# Swapping side chains in an antibody against NAD kinase

An arginine sits at the end of a helix in NAD kinase (nadK) from Syntrophomonas wolfei, its positive charge followed directly by two negative glutamates. This patch and the neighboring strands formed the site for an antibody's variable fragment.

Target sequence: MKIILVNNRFKENTEKKAQEIAGQLSALNVEVIIDNGLDEPYAGTVDFIMVLGGDGTMLRAARRYGQRAIPVLGVNMGTVGFLSNIEINELAEYLPLILREEYSLEARMMLEVAVFQQQSLLTRVFCLNELLLRSNSPRMLSFALEISGQKLEPYRGDGLIVSTTTGSTAYSLSAGGPIADPQLDAFIVTPVASHIINKRPLVVSPEREISLHLLEEREAIIGIDGQIKMDFGAENRVLIKRAPHPLLMVNLKAKPFFTSIDRSLQRQ

Starting antibody: VH: QVQLVQSGAEVKKPGSSVKVSCKASGGTFSSYAIHWVRQAPGQGLEWMGVIIPIMGTADYNQRFKGRVTITADESTSTAYMELSSLRSEDTAVYYCARGHTWKTSHGYFDYWGQGTLVTVSS VL: DIVMTQTPLSLSVTPGQPASISCRSSQSLLHSIGFNYLHWYLQKPGQSPQLLIYLGSNRASGVPDRFSGSGSGTDFTLKISRVEAEDVGVYYCMQALQTPLTFGQGTKLEIK

In silico complex, binder last:
């Protein structure tokens, strides 16, 4: 059995705790690969991913490993979020279930984001929460949104968010988007500081293709999960689709989404 | 309480196909492996294959490869086993069973369907 | 494929007496993390199989403590300390270390 242990080296205690857990697993003949964000993602076959930290560490794990159909367990290290399943002090209790593979899985839709310069692919990334298009100057953007080839009236404002249902409680919410049940597959398209017109958030079928490009020369940025940034200009286009594979989240402990919304949002 | 309910008995001619359904209730469907096991009259149990709905992964006993197709519909919590080019030797009770895990191996079958008799005769 | 061999194939027992069923695999079922991927099922007359023992020695929920599993590697034993009338049926071992999953031939238990 081989497990990747993902931590954030910049969070107090996570590196030391990761080494402790790795030692415990190795004593049980489990091979452990530690991913603290410094090295390239581990490319070999693994059975399980354990994320030590908050939602941000889970987002990085999802981008690195989410397309590989590997179960991912969120282990909270202090701050309650939306993506952890158990607390660090419960790990010893649940470890026998993990080793016996006695847990359920929950699928979470991911985005596939392809950025082009004219017709040439520049990069492809995956994300769990959202793509943000935003201005990188004091001036507003003028940009086009197409949904499966259907051109909407031009947008004008600070930008646009295209999020998953998992991302509905992140930046999309702050920009006025709805809270969505993370068990649903959908895009949520939320304008950011839109011009005063009837540009409302849209909930869009996961089978659609979403395209964005600028209608005038402006300095803009594409943000991915609030953690990756790319320059975006008039020569660029971004194409957004449902990713080929969902993130497979491990469920060891029942976490009712709706009864916990207020508590989880208050701590963000 | 997990429950697996299979489709009713079928009588088929040689050379035809049969598709048996297995509807799960009382638990999470997509994250558990659904196995198919058959039992010819007076004979033992024979594993046919498995599907893991959340991964879209299926695996088959080599003995049946090319004749068996196992699928799942997550929206209805239903797994299907289709066996083609039926022969009289395919007369058996066909069971679906839920593995305790999401993997194609390691699983113990904690819940079983009631079985579906498929009779192949001319 | 891993071949599973059960002995005996038939067993006739006086009520209250012990019974023992052997299961041998063609290769070790012991995983490096210490689990034996060997499970036992009982199929009562006219019923679907039901889980008795998992991972070599663990009793499934609701299984009486007169049933016990033991063994490791290639040799496994199911024991019934005192056979009761409700224990009648066919007992199967199954390996789950690797696909294809394979069963023993079955052991039919009858009451004298």
């Amino acid at each position: 059995m081989k497990i990747i242990l993902v931590n954030n080296r910049f969070k107090e205690n996570t590196e030391k705790k990761a080494q402790e857990i790795a030692g415990q697993l190795s004593a049980l003949n489990v091979e452990v690969i530690i991913d603290n964000g410094l090295d390239e993602p581990y490319a070999g076959t693994v059975d399980f991913i354990m994320v030590l930290g908050g939602d941000g560490t889970m987002l990085r794990a999802a981008r690195r490993y989410g397309q590989r159909a590997i179960p991912v367990l969120g282990v909270n290290m202090g701050t309650v979020g939306f993506l952890s399943n158990i607390e660090i002090n419960e790990l010893a209790e649940y470890l026998p279930l993990i080793l016996r593979e006695e847990y359920s899985l929950e699928a979470r839709m991911m985005l596939e984001v392809a950025v082009f310069q004219q017709q040439s692919l520049l990069t492809r990334v995956f994300c769990l929460n959202e793509l943000l298009l935003r201005s990188n100057s004091p001036r507003m953007l003028s940009f086009a949104l197409e949904i499966s080839g259907q051109k909407l009236e031009p947008y004008r404002g600070d930008g646009l968010i295209v999020s998953t249902t998992t991302g509905s409680t992140a930046y999309s919410l702050s920009a006025g988007g709805p809270i969505a049940d993370p068990q649903l597959d959908a895009f949520i398209v939320t304008p950011v500081a839109s011009h005063i017109i009837n540009k409302r958030p849209l909930v869009v079928s996961p089978e659609r293709e979403i395209s964005l490009h600028l209608l005038e020369e402006r300095e803009a940025i594409i943000g991915i999960d609030g953690q990756i940034k790319m320059d975006f200009g008039a020569e660029n286009r971004v194409l957004i689709k449902r990713a080929p594979h969902p993130l497979l989240m491990v469920n060891l402990k029942a976490k009712p989404f709706f009864t916990s919304i207020d508590r989880s949002l208050q701590r963000q | 309480q997990v429950q697996l309910v299979q489709s009713g008995a079928e009588v088929k001619k040689p050379g035809s196909s049969v598709k048996v359904s297995c509807k799960a209730s009382g638990g999470t469907f997509s994250s558990y492996a659904i196995h198919w096991v058959r039992q010819a009259p007076g004979q033992g149990l024979e594993w046919m294959g498995v599907i893991i709905p959340i991964m879209g992964t299926a695996d088959y006993n080599q003995r049946f490869k090319g004749r068996v197709t196992i699928t799942a519909d997550e929206s209805t919590s239903t797994a299907y086993m289709e066996l083609s080019s039926l022969r009289s030797e395919d007369t058996a009770v066909y069971y679906c069973a839920r593995g305790h895990t999401w993997k194609t191996s390691h699983g113990y079958f904690d819940y079983w369907g009631q079985g579906t008799l498929v009779t192949v005769s001319s | 494929d891993i071949v599973m061999t059960q002995t005996p194939l038939s067993l006739s027992v006086t009520p209250g007496q012990p019974a023992s069923i052997s299961c041998r695999s063609s290769q070790s079922l012991l995983h490096s993390i210490g689990f034996n991927y060997l499970h036992w099922y009982l199929q009562k007359p006219g019923q679907s199989p039901q889980l008795l023992i998992y991972l070599g020695s663990n009793r499934a929920s609701g299984v009486p403590d007169r049933f016990s599993g033991s063994g490791s590697g290639t040799d496994f034993t199911l024991k019934i300390s005192r056979v009761e009338a409700e224990d009648v049926g066919v007992y199967y071992c199954m390996q789950a270390l690797q696909t294809p999953l394979t069963f023993g031939q079955g052991t039919k238990l009858e009451i004298k």

All structures and outcomes here were computed rather than measured, with changes in binding read from how a structure prediction model scored each interface. Residues are numbered sequentially along each chain, not by an antibody scheme.

In the starting model, the third heavy-chain binding loop engaged target Glu101, Glu102 and their neighbors, while the light chain leaned on target Arg100.

## Mutant 1

Heavy-chain methionine 55 to leucine was paired with heavy-chain tyrosine 108 to tryptophan. The methionine had rested against target Leu248, and the tyrosine had hydrogen-bonded to target Glu102.

Predicted binding was slightly stronger, and both swaps were kept. The leucine settled against target Ala69, while the tryptophan lay against Glu102 without the hydrogen bond. Either might have improved the fit.

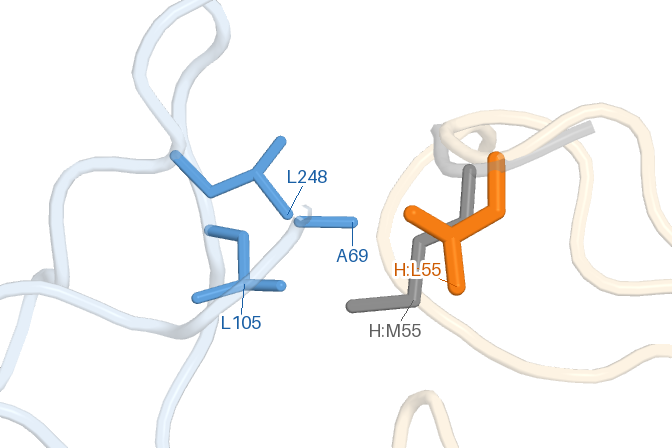
Heavy-chain methionine 55 to leucine near target Ala69, Leu105 and Leu248, with the old side chain gray, the new one orange and target residues blue. These views use one predicted model apiece and draw its polar contacts as dashes; the description keeps to bonds found in a majority of the models.

## Mutant 2

Next came heavy-chain glycine 56 to aspartate and tryptophan 108 to tyrosine. The glycine had no lasting target contact, and the tryptophan had touched target Glu102.

The mutant ranked slightly worse than the best design so far and was dropped. The tyrosine recovered its hydrogen bond and the aspartate found no partner, leaving the small loss unexplained.

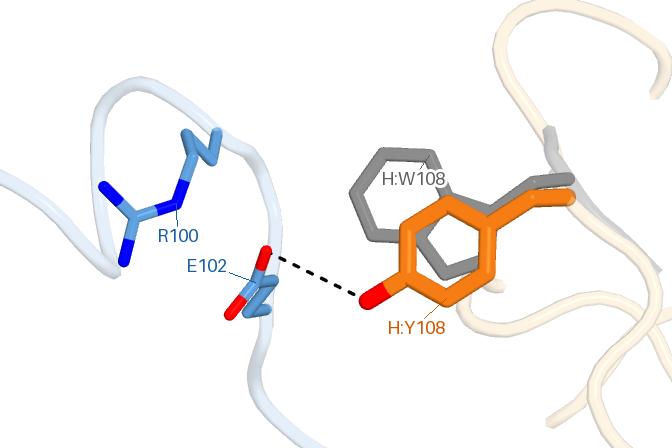
Heavy-chain tryptophan 108 to tyrosine beside target Arg100 and Glu102.

## Mutant 3

Light-chain phenylalanine 35 to tyrosine accompanied heavy-chain tryptophan 108 to tyrosine. The phenylalanine had lain against target Leu99 and Arg100, the tryptophan against Glu102.

The predicted effect was slightly negative, so neither stayed. Light-chain Tyr35 kept both neighbors, heavy-chain Tyr108 hydrogen-bonded to Glu102, and light-chain His31 met target Met1. These contacts revealed no obvious penalty.

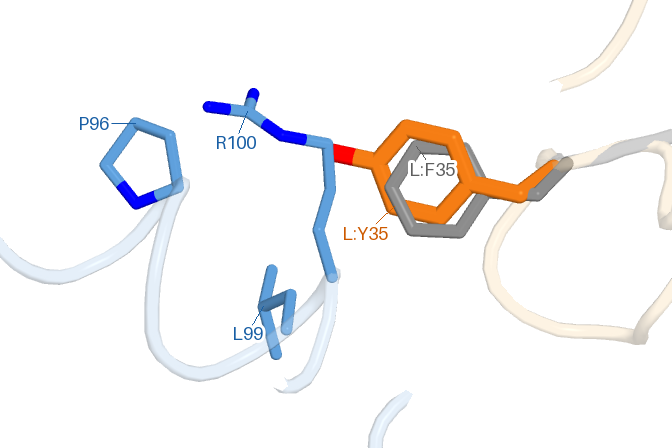
Light-chain phenylalanine 35 to tyrosine with target Pro96, Leu99 and Arg100.

## Mutant 4

Light-chain asparagine 58 to glutamate was combined with heavy-chain tryptophan 108 to tyrosine. Of the old residues, only the tryptophan had a steady target partner, Glu102.

The ranking hardly moved, and the pair was set aside. The new glutamate made no lasting contact, and the tyrosine only grazed Glu102.

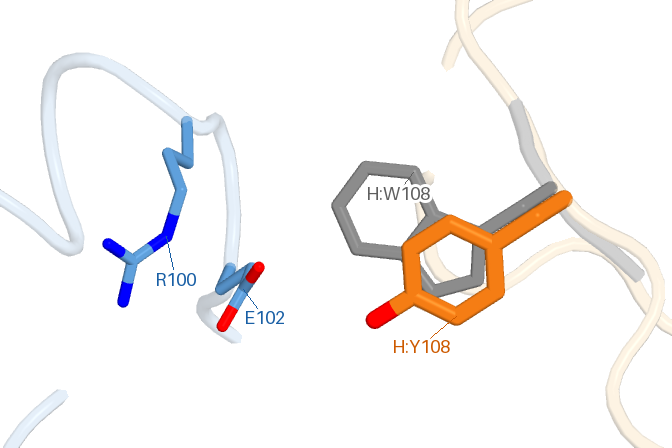
Target Arg100 and Glu102 around heavy-chain tryptophan 108 to tyrosine.

## Mutant 5

This mutant carried heavy-chain threonine 104 to proline and tryptophan 108 to tyrosine. The threonine had not engaged the target, whereas the tryptophan had pressed against target Glu102.

Predicted binding was about the same, and neither swap was retained. The tyrosine hydrogen-bonded to Glu102, and light-chain His31 touched target Met1. Proline made no steady contact, and the loop apparently tolerated its rigidity.

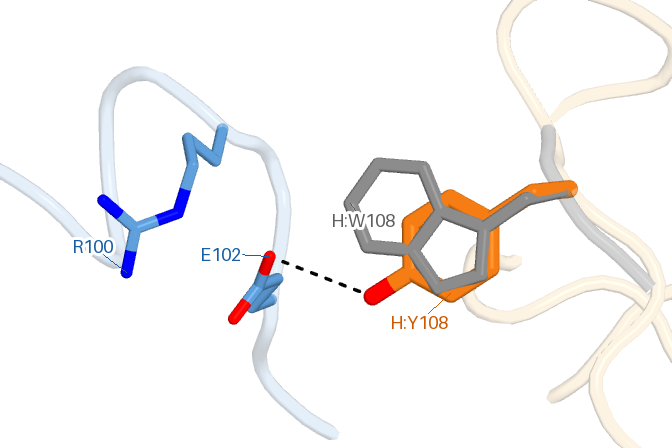
Heavy-chain tryptophan 108 to tyrosine, shown with target Arg100 and Glu102.

## Mutant 6

Heavy-chain serine 31 to histidine joined heavy-chain tryptophan 108 to tyrosine. The serine had touched target Leu105 and hydrogen-bonded to its backbone, while the tryptophan had contacted target Glu102.

The result was inferior by the score and was discarded. Histidine kept the serine's contacts and added packing and a hydrogen bond with target Ser104, and tyrosine bonded to Glu102. Perhaps the bulkier histidine sat awkwardly against the strand despite its extra contacts.

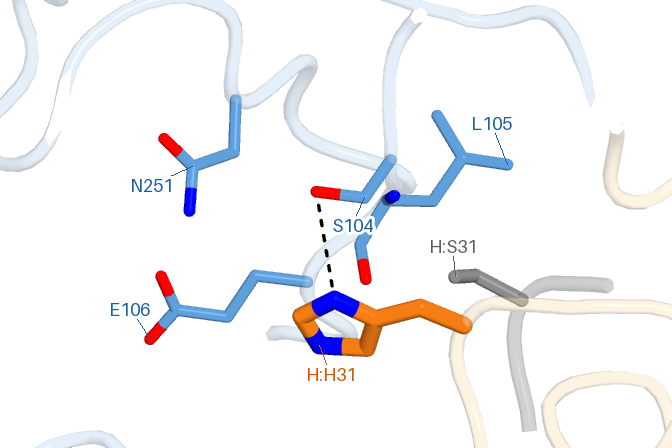
Heavy-chain serine 31 to histidine with target Ser104, Leu105, Glu106 and Asn251.

## Mutant 7

Light-chain asparagine 58 to aspartate changed a residue with no steady target contact.

Predicted binding was stronger, making this the best design so far. The aspartate formed a salt bridge with target Arg100. Since asparagine and aspartate are nearly the same size, the added charge was the likely cause. Glutamate had formed no such bridge in mutant 4, suggesting that side-chain length mattered too.

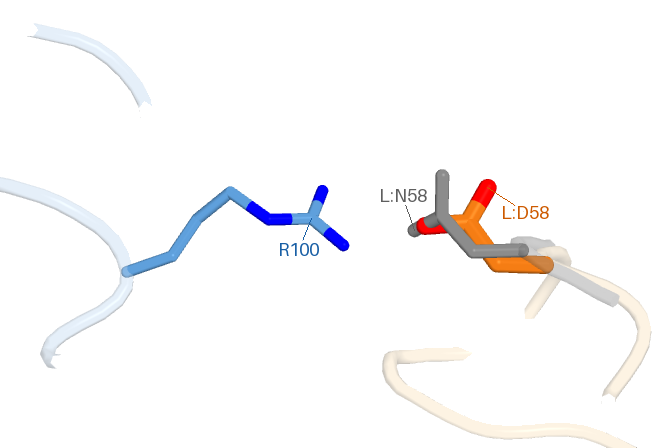
Light-chain asparagine 58 to aspartate beside target Arg100.

## Mutant 8

Light-chain asparagine 36 to threonine and aspartate 58 to asparagine came with heavy-chain tryptophan 108 to tyrosine. Light-chain Asn36 had no steady partner, the aspartate had paired with target Arg100, and the tryptophan had touched target Glu102.

This combination ranked far worse and was dropped. Neither new light-chain residue engaged the target, although the tyrosine bonded to Glu102 and heavy-chain Lys103 gained a salt bridge to target Asp47. Losing the Arg100 bridge probably contributed to the fall.

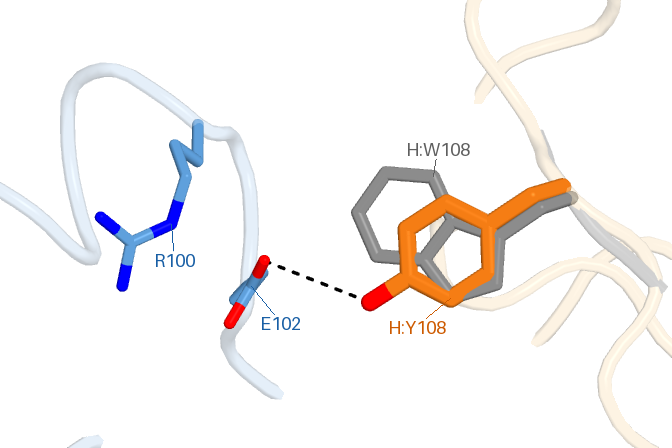
Heavy-chain tryptophan 108 to tyrosine near target Arg100 and Glu102.

## Mutant 9

The swaps were heavy-chain serine 31 to asparagine and tryptophan 108 to tyrosine, plus light-chain aspartate 58 to asparagine. On the target, the serine had touched Ser104 and Leu105, the tryptophan Glu102, and the aspartate Arg100.

Predicted binding was much weaker, and nothing was kept. Heavy-chain Asn31 held both neighbors and hydrogen-bonded to the Leu105 backbone, and the tyrosine bonded to Glu102. The Arg100 bridge vanished, again a likely cost.

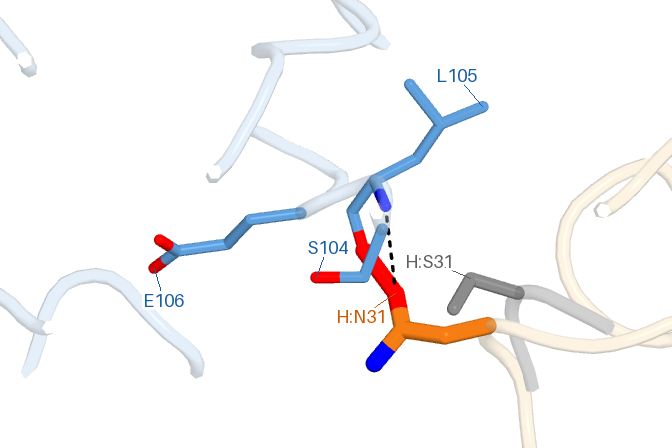
Heavy-chain serine 31 to asparagine with target Ser104, Leu105 and Glu106.

## Mutant 10

Heavy-chain histidine 35 to serine and tryptophan 108 to tyrosine were tried with light-chain aspartate 58 to asparagine. The histidine had no lasting target contact, while the other two had met target Glu102 and Arg100, respectively.

The predicted effect was strongly negative, so mutant 7 stayed in place. The tyrosine only brushed Glu102, and the other new residues found no partner. Three large drops now shared the missing Arg100 bridge, though the accompanying swaps may have deepened them.

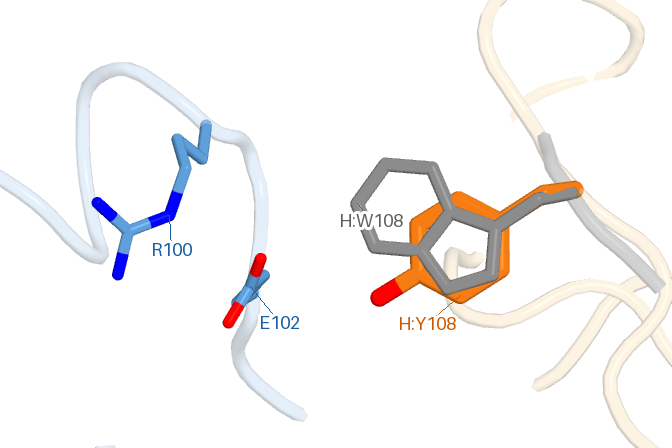
Target Arg100 and Glu102 next to heavy-chain tryptophan 108 to tyrosine.

## Mutant 11

Heavy-chain serine 30 to lysine came with light-chain histidine 31 to arginine and phenylalanine 35 to leucine. The serine had no steady partner, the histidine had grazed target Met1, and the phenylalanine had rested on target Leu99 and Arg100.

The trio was superior by the score and became the best design so far. On the target, the lysine brushed Ala107, the arginine skimmed Met1 and Asp47, and the leucine kept only Arg100. Heavy-chain Thr101 lost its hydrogen bond to the target Glu101 backbone. Positive charge near Asp47 may have helped, but no single swap could be credited.

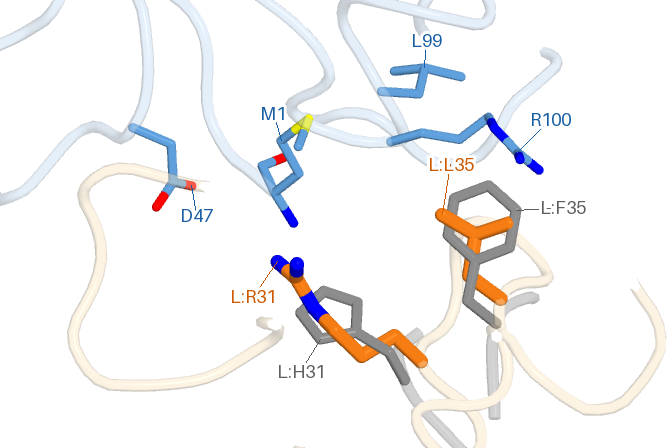
Light-chain phenylalanine 35 to leucine and histidine 31 to arginine with target Met1, Asp47, Leu99 and Arg100.

## Mutant 12

Heavy-chain serine 31 to leucine and histidine 100 to asparagine accompanied light-chain tyrosine 54 to isoleucine, a framework swap. The serine had touched target Ser104 and hydrogen-bonded to the Leu105 backbone. The histidine had bonded to the backbone of target Arg100 and Glu101 and leaned on Glu102, while the tyrosine had grazed Arg100.

Predicted binding weakened, and the swaps were dropped. Leucine lay along target Leu105, Glu106, Ala107 and Leu248, asparagine scarcely reached Glu101, and isoleucine brushed Arg100 and Glu102. Heavy-chain Ile54 traded target Leu105 and Ala107 for His245 and Pro246. The lost backbone bonds and shifted pose plausibly outweighed the new packing.

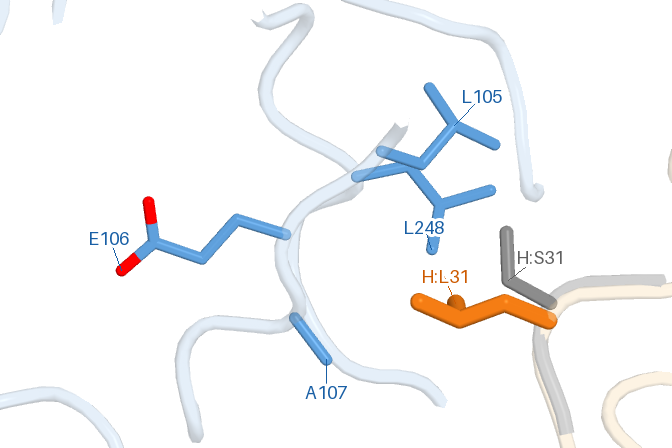
Heavy-chain serine 31 to leucine near target Leu105, Glu106, Ala107 and Leu248, with the old binder laid onto the new pose.

## Mutant 13

Heavy-chain threonine 57 to arginine replaced a residue without a steady target partner.

The predicted effect was neutral, and threonine stayed. Arginine just reached target Ala69. Heavy-chain Thr101 regained its backbone bond and heavy-chain Trp102 packed against target Tyr103, but heavy-chain Ser31 lost its bond to target Leu105, possibly offsetting those gains.

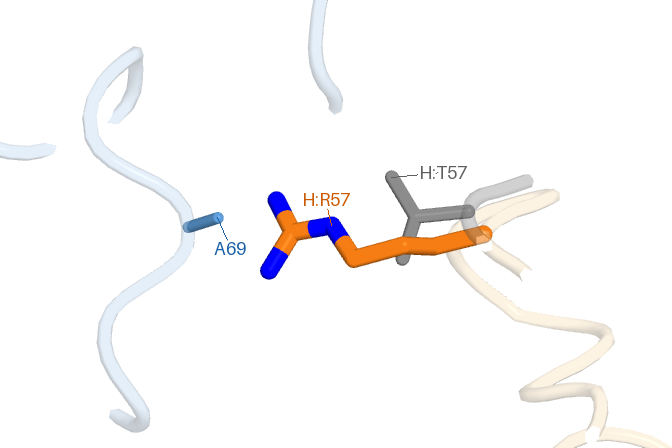
Heavy-chain threonine 57 to arginine beside target Ala69.

## Mutant 14

Heavy-chain tryptophan 108 to tyrosine was tested alone, replacing the ring that lay against target Glu102.

It ranked about level with the best design so far, which kept its tryptophan. Tyrosine hydrogen-bonded to Glu102, apparently an even trade. This suggested that earlier losses involving this swap owed more to its companions.

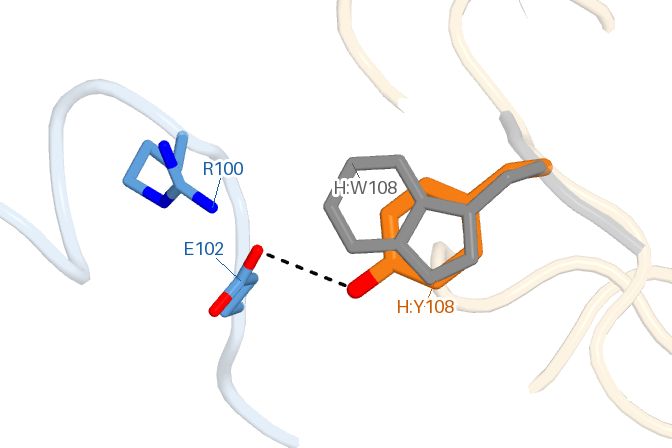
Heavy-chain tryptophan 108 to tyrosine alongside target Arg100 and Glu102.

## Mutant 15

Light-chain leucine 55 to phenylalanine enlarged a side chain that had rested against target Arg100.

The mutant ranked worse and was not kept. Phenylalanine still contacted Arg100, but heavy-chain His100 lost its hydrogen bond to that residue's backbone. The larger ring may have disturbed the local fit.

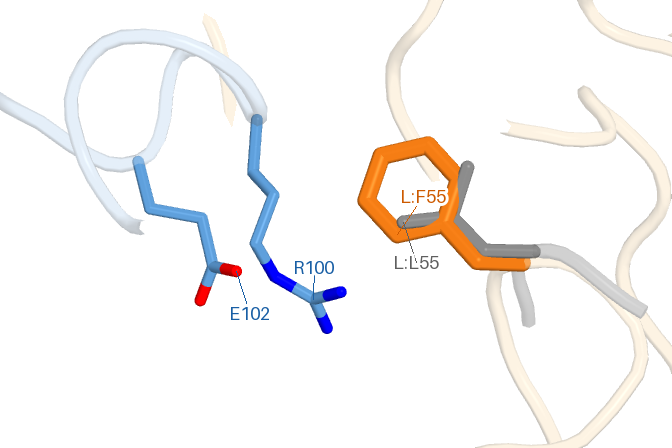
Light-chain leucine 55 to phenylalanine with target Arg100 and Glu102.

## What this target wants

Mutant 11 was the best design overall, with far stronger predicted binding than the start. It carried heavy-chain Lys30, Leu55 and Trp108, and light-chain Arg31, Leu35 and Asp58.

Final antibody: VH: QVQLVQSGAEVKKPGSSVKVSCKASGGTFKSYAIHWVRQAPGQGLEWMGVIIPILGTADYNQRFKGRVTITADESTSTAYMELSSLRSEDTAVYYCARGHTWKTSHGWFDYWGQGTLVTVSS VL: DIVMTQTPLSLSVTPGQPASISCRSSQSLLRSIGLNYLHWYLQKPGQSPQLLIYLGSDRASGVPDRFSGSGSGTDFTLKISRVEAEDVGVYYCMQALQTPLTFGQGTKLEIK

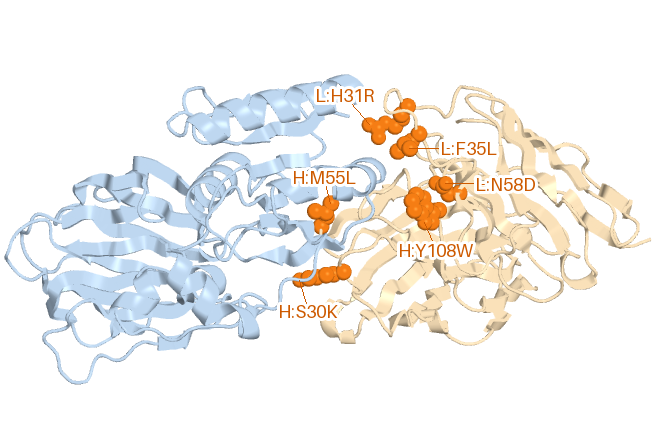
The final complex, with the target pale blue, the binder pale orange and side chains that differ from the start as orange spheres.

Around target Arg100, the predictions favored a short acidic side chain, light-chain Asp58, together with nonpolar packing from light-chain Leu35 and Leu55. Target Glu102 accepted either tryptophan or tyrosine at heavy-chain position 108.

The favored design also retained its heavy-chain core. Small, polar Ser31 and the His100 ring supplied hydrogen bonds to the target backbone. Positively charged Lys103 paired with target Asp47 and Glu101, and heavy-chain His106 also bonded to Glu101. Hydrophobic heavy-chain Ile54 and Trp102 covered the patch around target Leu105.

The predictions disfavored enlarging light-chain Leu55 to phenylalanine, as well as combinations that put a bigger residue at heavy-chain position 31 or replaced heavy-chain His100. They weighed most heavily against the mutants that gave up the salt bridge to target Arg100.